# Swapping side chains in a minibinder against a LuxR-type domain

The target is an HTH luxR-type domain-containing protein from Oceanicoccus.

Target sequence: MTSIYEASAGLKVLPAAVIQQFQFTEAESVLCLGLVQGKSIDDVADENSQPREILRDQFHNLLVKTGTDNEAKLVTVVLSSAE

Starting binder: SLRDFTRALARYNAQQGFTEDQVRDRVRAKVRRVFLDDNPGASKREVREHLDRVRAIVDQFLAERRAQ

Predicted starting complex, target first:
Amino acid sequence: MTSIYEASAGLKVLPAAVIQQFQFTEAESVLCLGLVQGKSIDDVADENSQPREILRDQFHNLLVKTGTDNEAKLVTVVLSSAE
Amino acid sequence: SLRDFTRALARYNAQQGFTEDQVRDRVRAKVRRVFLDDNPGASKREVREHLDRVRAIVDQFLAERRAQ
């Protein structure tokens, strides 16, 4: 299956180790990668033609799975784990 | 902390191959958006002071990276 993380030239995907460590679903990984790349939740929703409500739920799940309580902490934890 | 968040973003963008100017712009834009989401009533002065701290952190990170 072609990964939804395959993108235009120059873009990267989340490391598999990070996905496995936090047990992200495919949809959660798409959102997380977008946030790490500097996109907003709205940007990711628009790019994937999905309702913001769905992305907000996925964002909540990311917070729970990483033990964080806001976007800044989420991004920090994920990027620190990818090192 | 702001320092940890800012440095993590700067490292990531630098690793993606963006130029130093692009790293500054991208990190500033992301941190600004997150700050305004968390502080919707922030004045222009408060935003500027916050982003001045971000710029200083990014500049220090880039200088350290050049010295490696």
């Amino acid at each position: 299956m072609t990964s939804i993380y395959e993108a235009s030239a120059g873009l990267k995907v989340l490391p598999a180790a990070v996905i496995q460590q936090f047990q992200f679903t495919e949809a959660e990984s798409v959102l997380c990668l977008g946030l790490v790349q500097g996109k907003s939740i709205d940007d990711v929703a628009d790019e994937n033609s999905q309702p913001r409500e769905i992305l907000r739920d996925q964002f909540h799940n990311l917070l729970v799975k990483t033990g964080t309580d806001n976007e800044a902490k989420l991004v920090t934890v994920v990027l620190s784990s990818a090192e | 902390s702001l320092r940890d968040f800012t440095r993590a973003l700067a490292r990531y963008n630098a690793q993606q191959g963006f130029t130093e100017d692009q790293v500054r712009d991208r990190v500033r834009a992301k941190v600004r958006r997150v700050f305004l989401d968390d502080n919707p009533g922030a004045s222009k002065r408060e935003v500027r002071e916050h982003l001045d701290r971000v710029r200083a952190i990014v500049d220090q990170f880039l200088a350290e990276r050049r010295a490696q």

Structures and outcomes here are computed, not measured, with each swap's effect inferred from a structure prediction model's assessment of the interface.

## Step 1

What does Tyr12Trp do in the binder's first helix?

It brings a predicted loss. Tyr12 rests against the target's Val36, Gln37 and Leu79, whereas tryptophan keeps only Val36 and Leu79. The larger ring probably fits this patch less well. The starting design remains the running best.

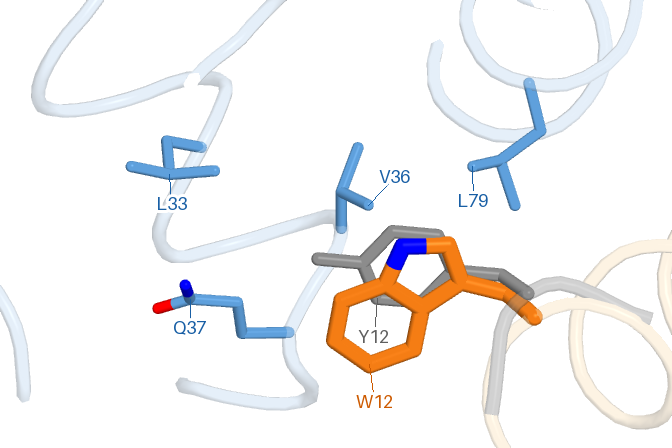
Tyr12Trp (old side chain gray, new orange) with target residues Leu33, Val36, Gln37 and Leu79 in blue. The close-ups each come from a single predicted structure, whose polar contacts are dashed; the text goes by what most predictions agree on, which may be fewer bonds.

## Step 2

How does the binder fare with Phe5Arg + Tyr12Asp, both in helix 1?

The predicted loss is large, and the binder can no longer be placed reliably. Phe5 had covered the target's Ala72 and Val75. Both aromatic rings give way to charges, which probably suit this mostly nonpolar surface poorly.

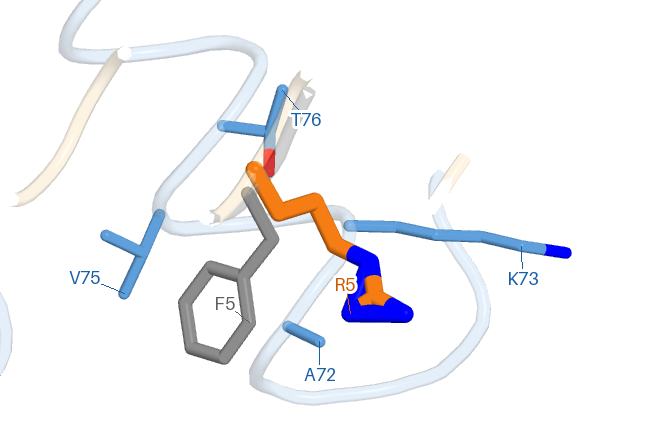
Phe5Arg, overlaid on the earlier pose, with target Ala72, Lys73, Val75 and Thr76.

## Step 3

What happens with Tyr12Leu?

This swap is predicted to be very harmful, leaving the binding mode uncertain. Leucine is hydrophobic but may be too short to span the target's Val36, Gln37 and Leu79. Since tryptophan also falls short, shape seems to matter here.

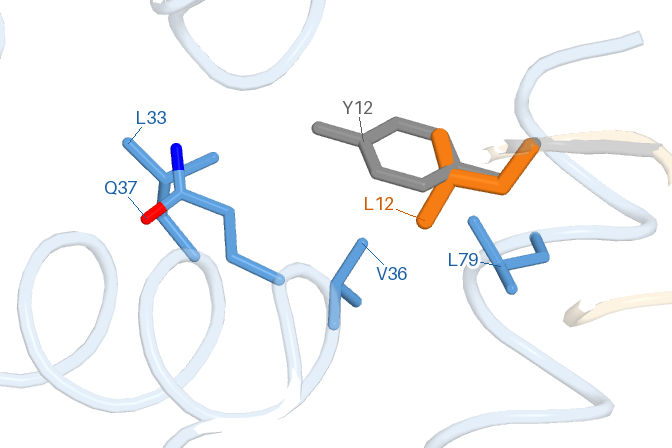
Tyr12Leu, overlaid on the earlier pose, with target Val36, Gln37 and Leu79.

## Step 4

What is the effect of Phe5Ile + Leu9Phe, a turn apart on helix 1?

The predicted effect is strongly negative, with no dependable arrangement of the chains. Isoleucine may cover the target's Ala72 and Val75 poorly. Alternatively, a ring at binder position 9 may crowd Val36, Val75 and Leu79, which leucine only grazes.

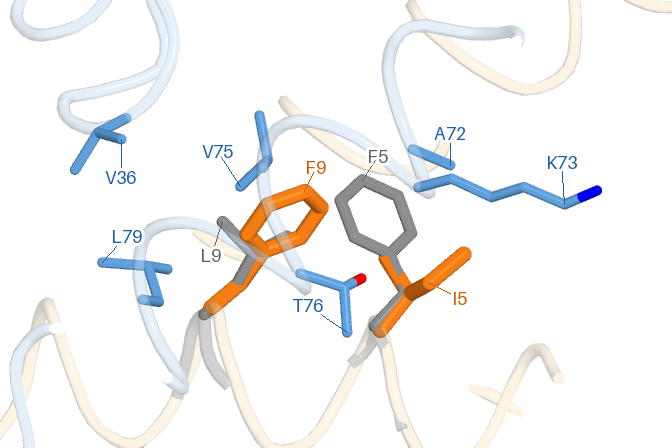
Phe5Ile + Leu9Phe, overlaid on the earlier pose, with target Val36, Ala72, Val75 and Leu79.

## Step 5

How does Arg11Tyr in helix 1 turn out?

A large predicted loss follows, and the binder's placement becomes doubtful. Arg11 lies against the target's Glu83 and forms a salt bridge with it. Uncharged tyrosine cannot replace that pairing, which likely helps anchor the helix.

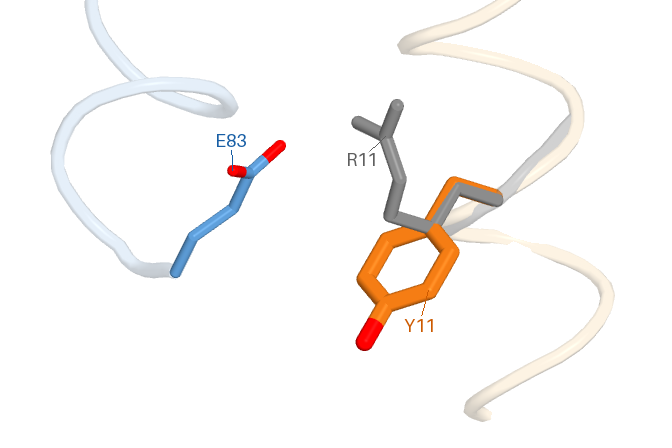
Arg11Tyr, overlaid on the earlier pose, with target Glu83.

## Step 6

What comes of Asp4Glu + Lys30Tyr, in helices 1 and 2 respectively?

The pair gives a large predicted gain and becomes the running best. Binder residue 4 only brushes the target's Thr76, before and after. Tyr30 keeps lysine's hydrogen bond to the target's Leu35 backbone and its contact with Gly38, but drops the bond to the Lys39 backbone. The salt bridge to Glu71 becomes packing and a hydrogen bond, while the binder's Arg33 now pairs with that glutamate.

Tyrosine's ring and hydroxyl plausibly suit this partly polar site, though the gain belongs to the two swaps together.

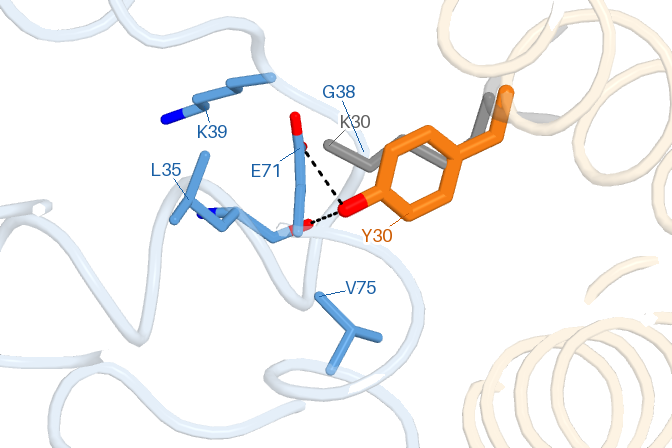
Lys30Tyr with target Leu35, Gly38, Lys39, Glu71 and Val75.

## Step 7

Where does Ala8Leu + Arg33Tyr, also spanning both helices, leave the design?

It suffers a large predicted loss, with no trustworthy docking. Ala8 sits against the target's Leu79, where leucine may be too bulky. Arg33 touches the target's Ser40 and forms a salt bridge to Glu71, which tyrosine cannot do. Either swap could be responsible.

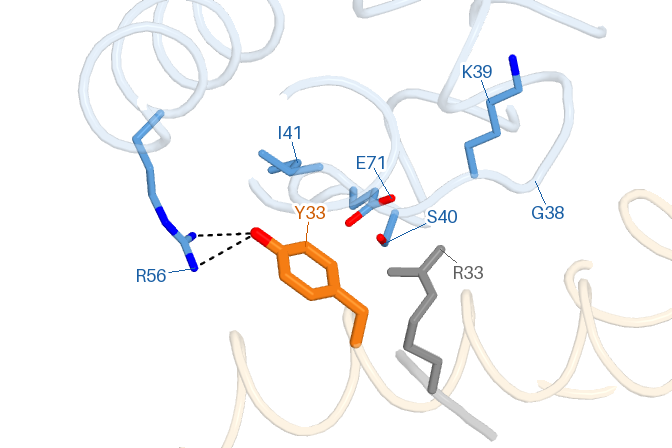
Arg33Tyr with target Gly38, Lys39, Ser40 and Glu71.

## Step 8

How does helix 1 respond to Ala8Tyr + Gln16Glu?

The combination is predicted to be very harmful, and the interface becomes uncertain. Gln16 scarcely reaches the target's Leu11, so crowding of the target's Leu79 by Tyr8 is a tempting explanation. The added charge could also contribute.

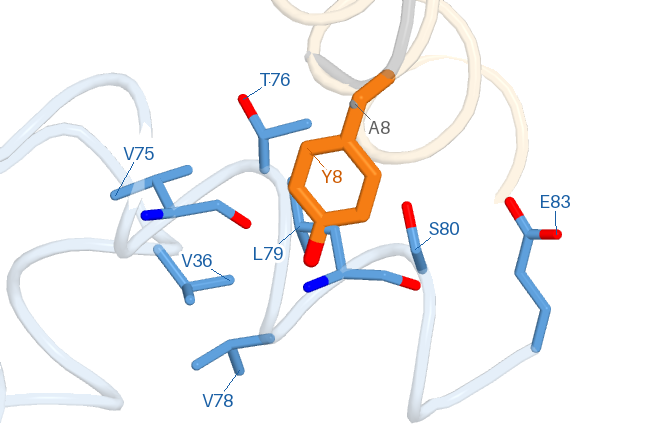
Ala8Tyr, overlaid on the earlier pose, with target Val75, Thr76, Leu79 and Ser80.

## Step 9

What does Ala8Asp do alone?

It causes a large predicted loss, leaving the binder without a reliable position. Alanine's methyl group suits the target's Leu79, whereas a carboxylate there would probably give up water without finding a polar partner.

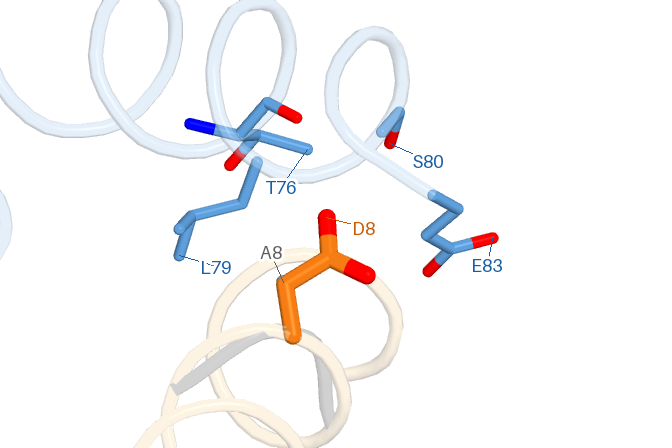
Ala8Asp, overlaid on the earlier pose, with target Thr76, Leu79, Ser80 and Glu83.

## Step 10

What does Asp37Glu do in helix 2?

The predicted effect is positive, and the swap joins Glu4 and Tyr30 in the running best. Both acids lie near the target's like-charged Glu71, so the contacts do not explain the gain. Glutamate's greater preference for helices might play a part.

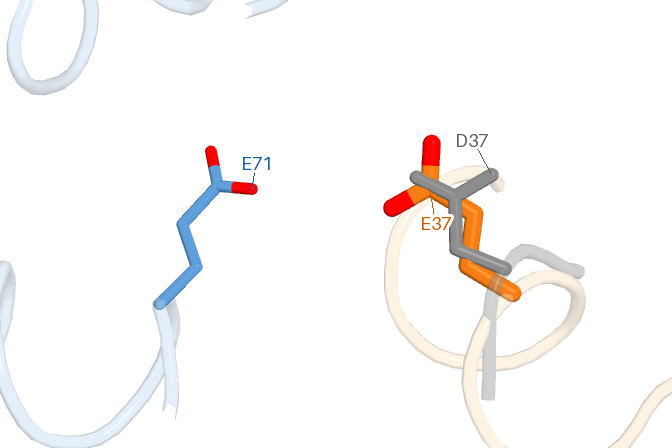
Asp37Glu with target Glu71.

## Step 11

What follows from Leu9Phe + Tyr30Asp?

The result is a large predicted loss and an unresolved binding mode. In the running best, Tyr30 lies against the target's Leu35, Gly38 and Val75, with hydrogen bonds to the Leu35 backbone and Glu71. Aspartate removes the ring and may repel Glu71, while Phe9 may again cause crowding.

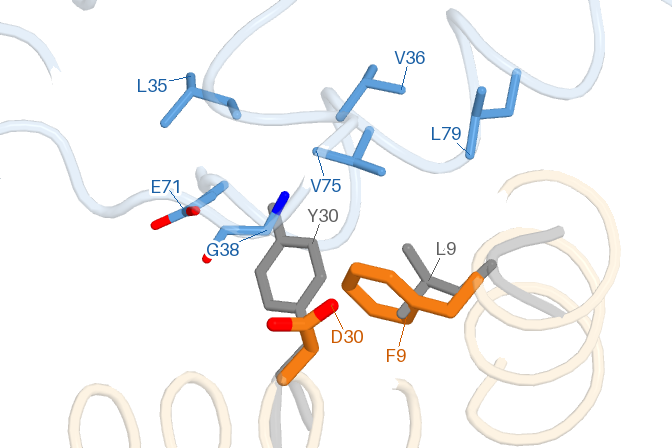
Leu9Phe + Tyr30Asp, overlaid on the earlier pose, with target Leu35, Val36, Glu71 and Val75.

## Step 12

How does the design take Ala8Met + Tyr30Glu?

The predicted effect is strongly negative, and the model cannot settle on a placement. Methionine adds bulk where alanine meets the target's Leu79. Glutamate puts an acid where tyrosine bonded to the target's Glu71. Both are plausible causes.

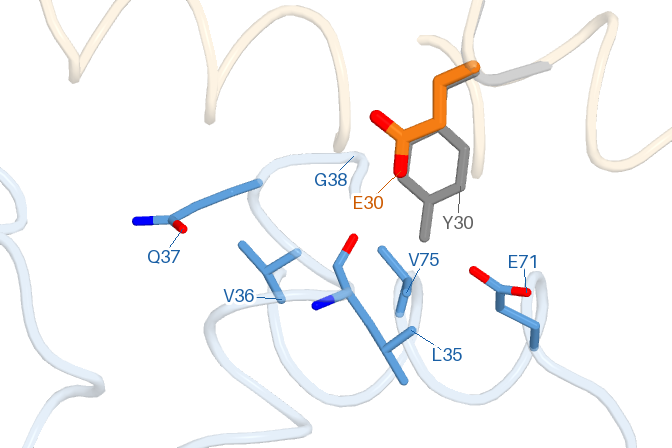
Tyr30Glu, overlaid on the earlier pose, with target Leu35, Gly38, Glu71 and Val75.

## Step 13

What about Leu9Tyr + Arg26Asn, in helices 1 and 2?

Together they are predicted to be harmful. Tyr9 makes a hydrogen bond to the target's Gly38 backbone, where Leu9 had only glancing contacts. Asn26, however, loses arginine's bond to the target's Gln37 backbone and finds no stable partner, probably because it is shorter. The new bond may not repay the lost one.

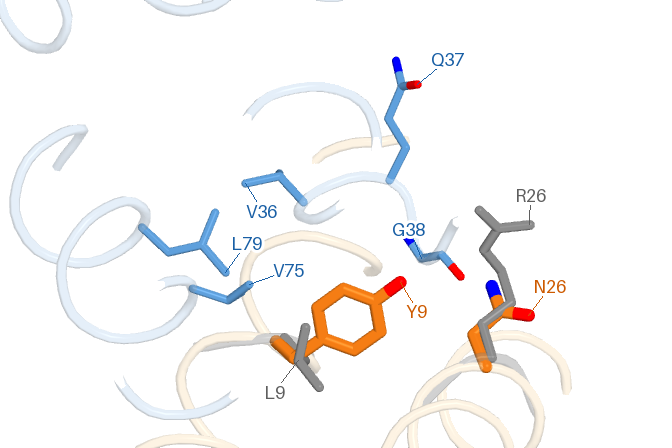
Leu9Tyr + Arg26Asn with target Val36, Gln37 and Gly38.

## Step 14

How does Glu4Tyr + Ala8Val perform?

It produces a large predicted loss. Tyr4 leans on the target's Thr76, which glutamate merely brushed, and hydrogen bonds to Ser80. Val8 keeps the Leu79 contact and adds Thr76. These added contacts do not account for the loss, though branched valine may strain the helix or its fit.

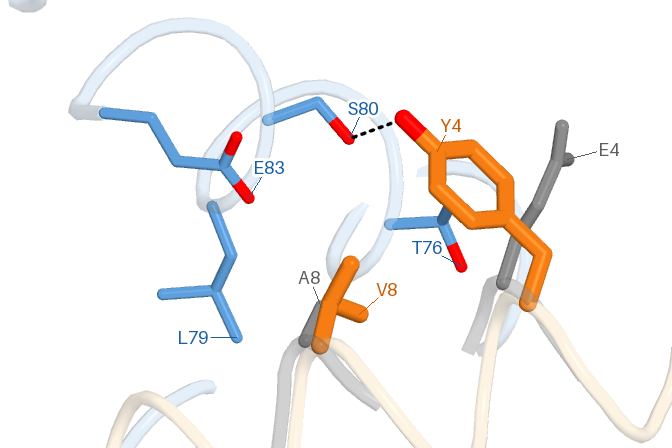
Glu4Tyr + Ala8Val with target Thr76, Leu79, Ser80 and Glu83.

## Step 15

What is the outcome of Glu4Lys + Gln16Lys?

These swaps are predicted to be very harmful, leaving the docking in doubt. Glu4 and Gln16 only skim the target's Thr76 and Lys12 respectively, so lost contacts explain little. Repulsion between the binder's Lys16 and the target's Lys12 is one possibility.

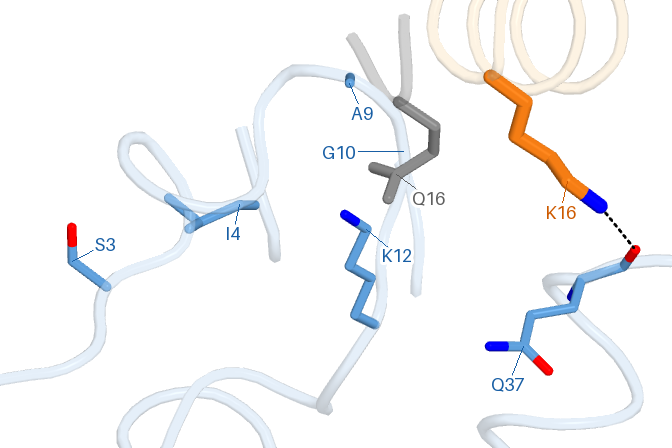
Gln16Lys with target Ala9, Gly10, Lys12 and Gln37.

## Step 16

What does Phe5Leu change?

The predicted loss is large. Leucine keeps the target's Val75 but trades Ala72 for Thr76, and the binder's Leu9 settles against Leu79. Meanwhile Tyr30 loses both its packing and its backbone hydrogen bond with the target's Leu35. This suggests that Phe5 helps seat both helices.

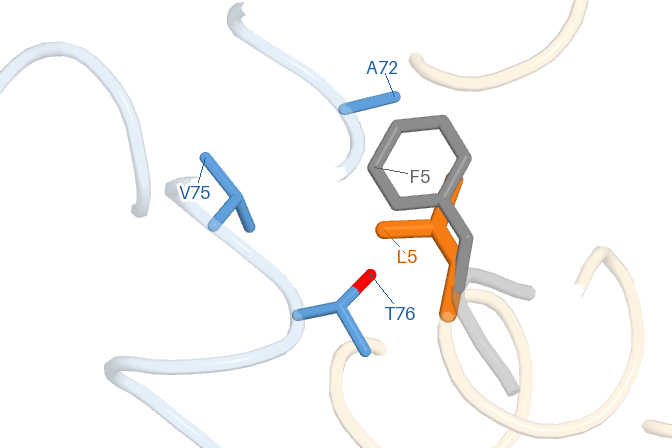
Phe5Leu with target Ala72, Val75 and Thr76.

## Step 17

How does Phe5Tyr + Tyr12Trp fare?

A large predicted loss results, with no reliable binding mode. Tyr5 would bring a hydroxyl toward the target's nonpolar Ala72 and Val75, and Trp12 gave up the Gln37 contact in step 1. The penalties may compound, although Phe5Tyr is not tested alone.

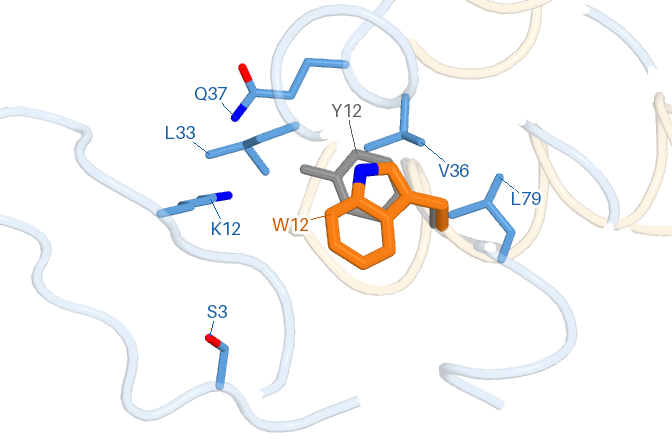
Tyr12Trp with target Leu33, Val36, Gln37 and Leu79.

## Step 18

What happens with Ala8Asp + Tyr30Phe?

The predicted effect is strongly negative, and the binder's position is again uncertain. Phenylalanine lacks the hydroxyl for hydrogen bonding to the target's Leu35 backbone and Glu71. But Asp8, facing Leu79, already causes a large predicted loss alone, so this step cannot show what that hydroxyl is worth.

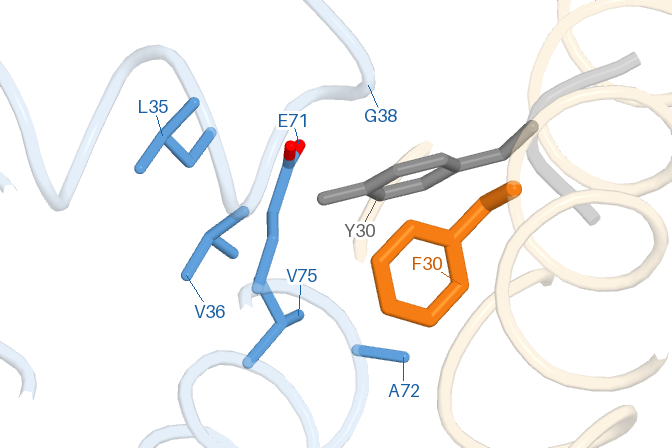
Tyr30Phe, overlaid on the earlier pose, with target Leu35, Gly38, Glu71 and Val75.

## What this target wants

The overall best is the design from step 10, carrying Asp4Glu + Lys30Tyr + Asp37Glu. It shows a large predicted gain over the start, and its interface is modelled with confidence.

Final binder: SLREFTRALARYNAQQGFTEDQVRDRVRAYVRRVFLEDNPGASKREVREHLDRVRAIVDQFLAERRAQ

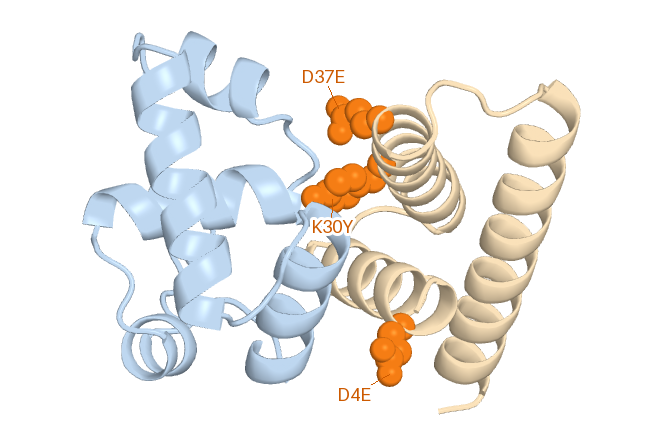
The final complex, with the target pale blue, the binder pale orange and the changed side chains as orange spheres.

On binder helix 1, the predictions favor phenylalanine at 5 against the target's Ala72 and Val75, a small alanine at 8 against Leu79, and tyrosine at 12 across Val36, Gln37 and Leu79. Positively charged Arg11 pairs with the target's Glu83.

On helix 2, they favor Tyr30, introduced together with Glu4, for packing and hydrogen bonding around the target's Leu35, Gly38, Glu71 and Val75. Glutamate is preferred to aspartate at 37. The long arginines at 26 and 33 reach the target's Gln37 backbone and Glu71, though neither is tested alone.

The predictions argue against leucine at binder positions 5 or 12, tryptophan at 12, an acid at 8 and tyrosine at 11. Bulk at 8 or 9 and acids at 30 also look unfavorable, on the weaker evidence of paired swaps.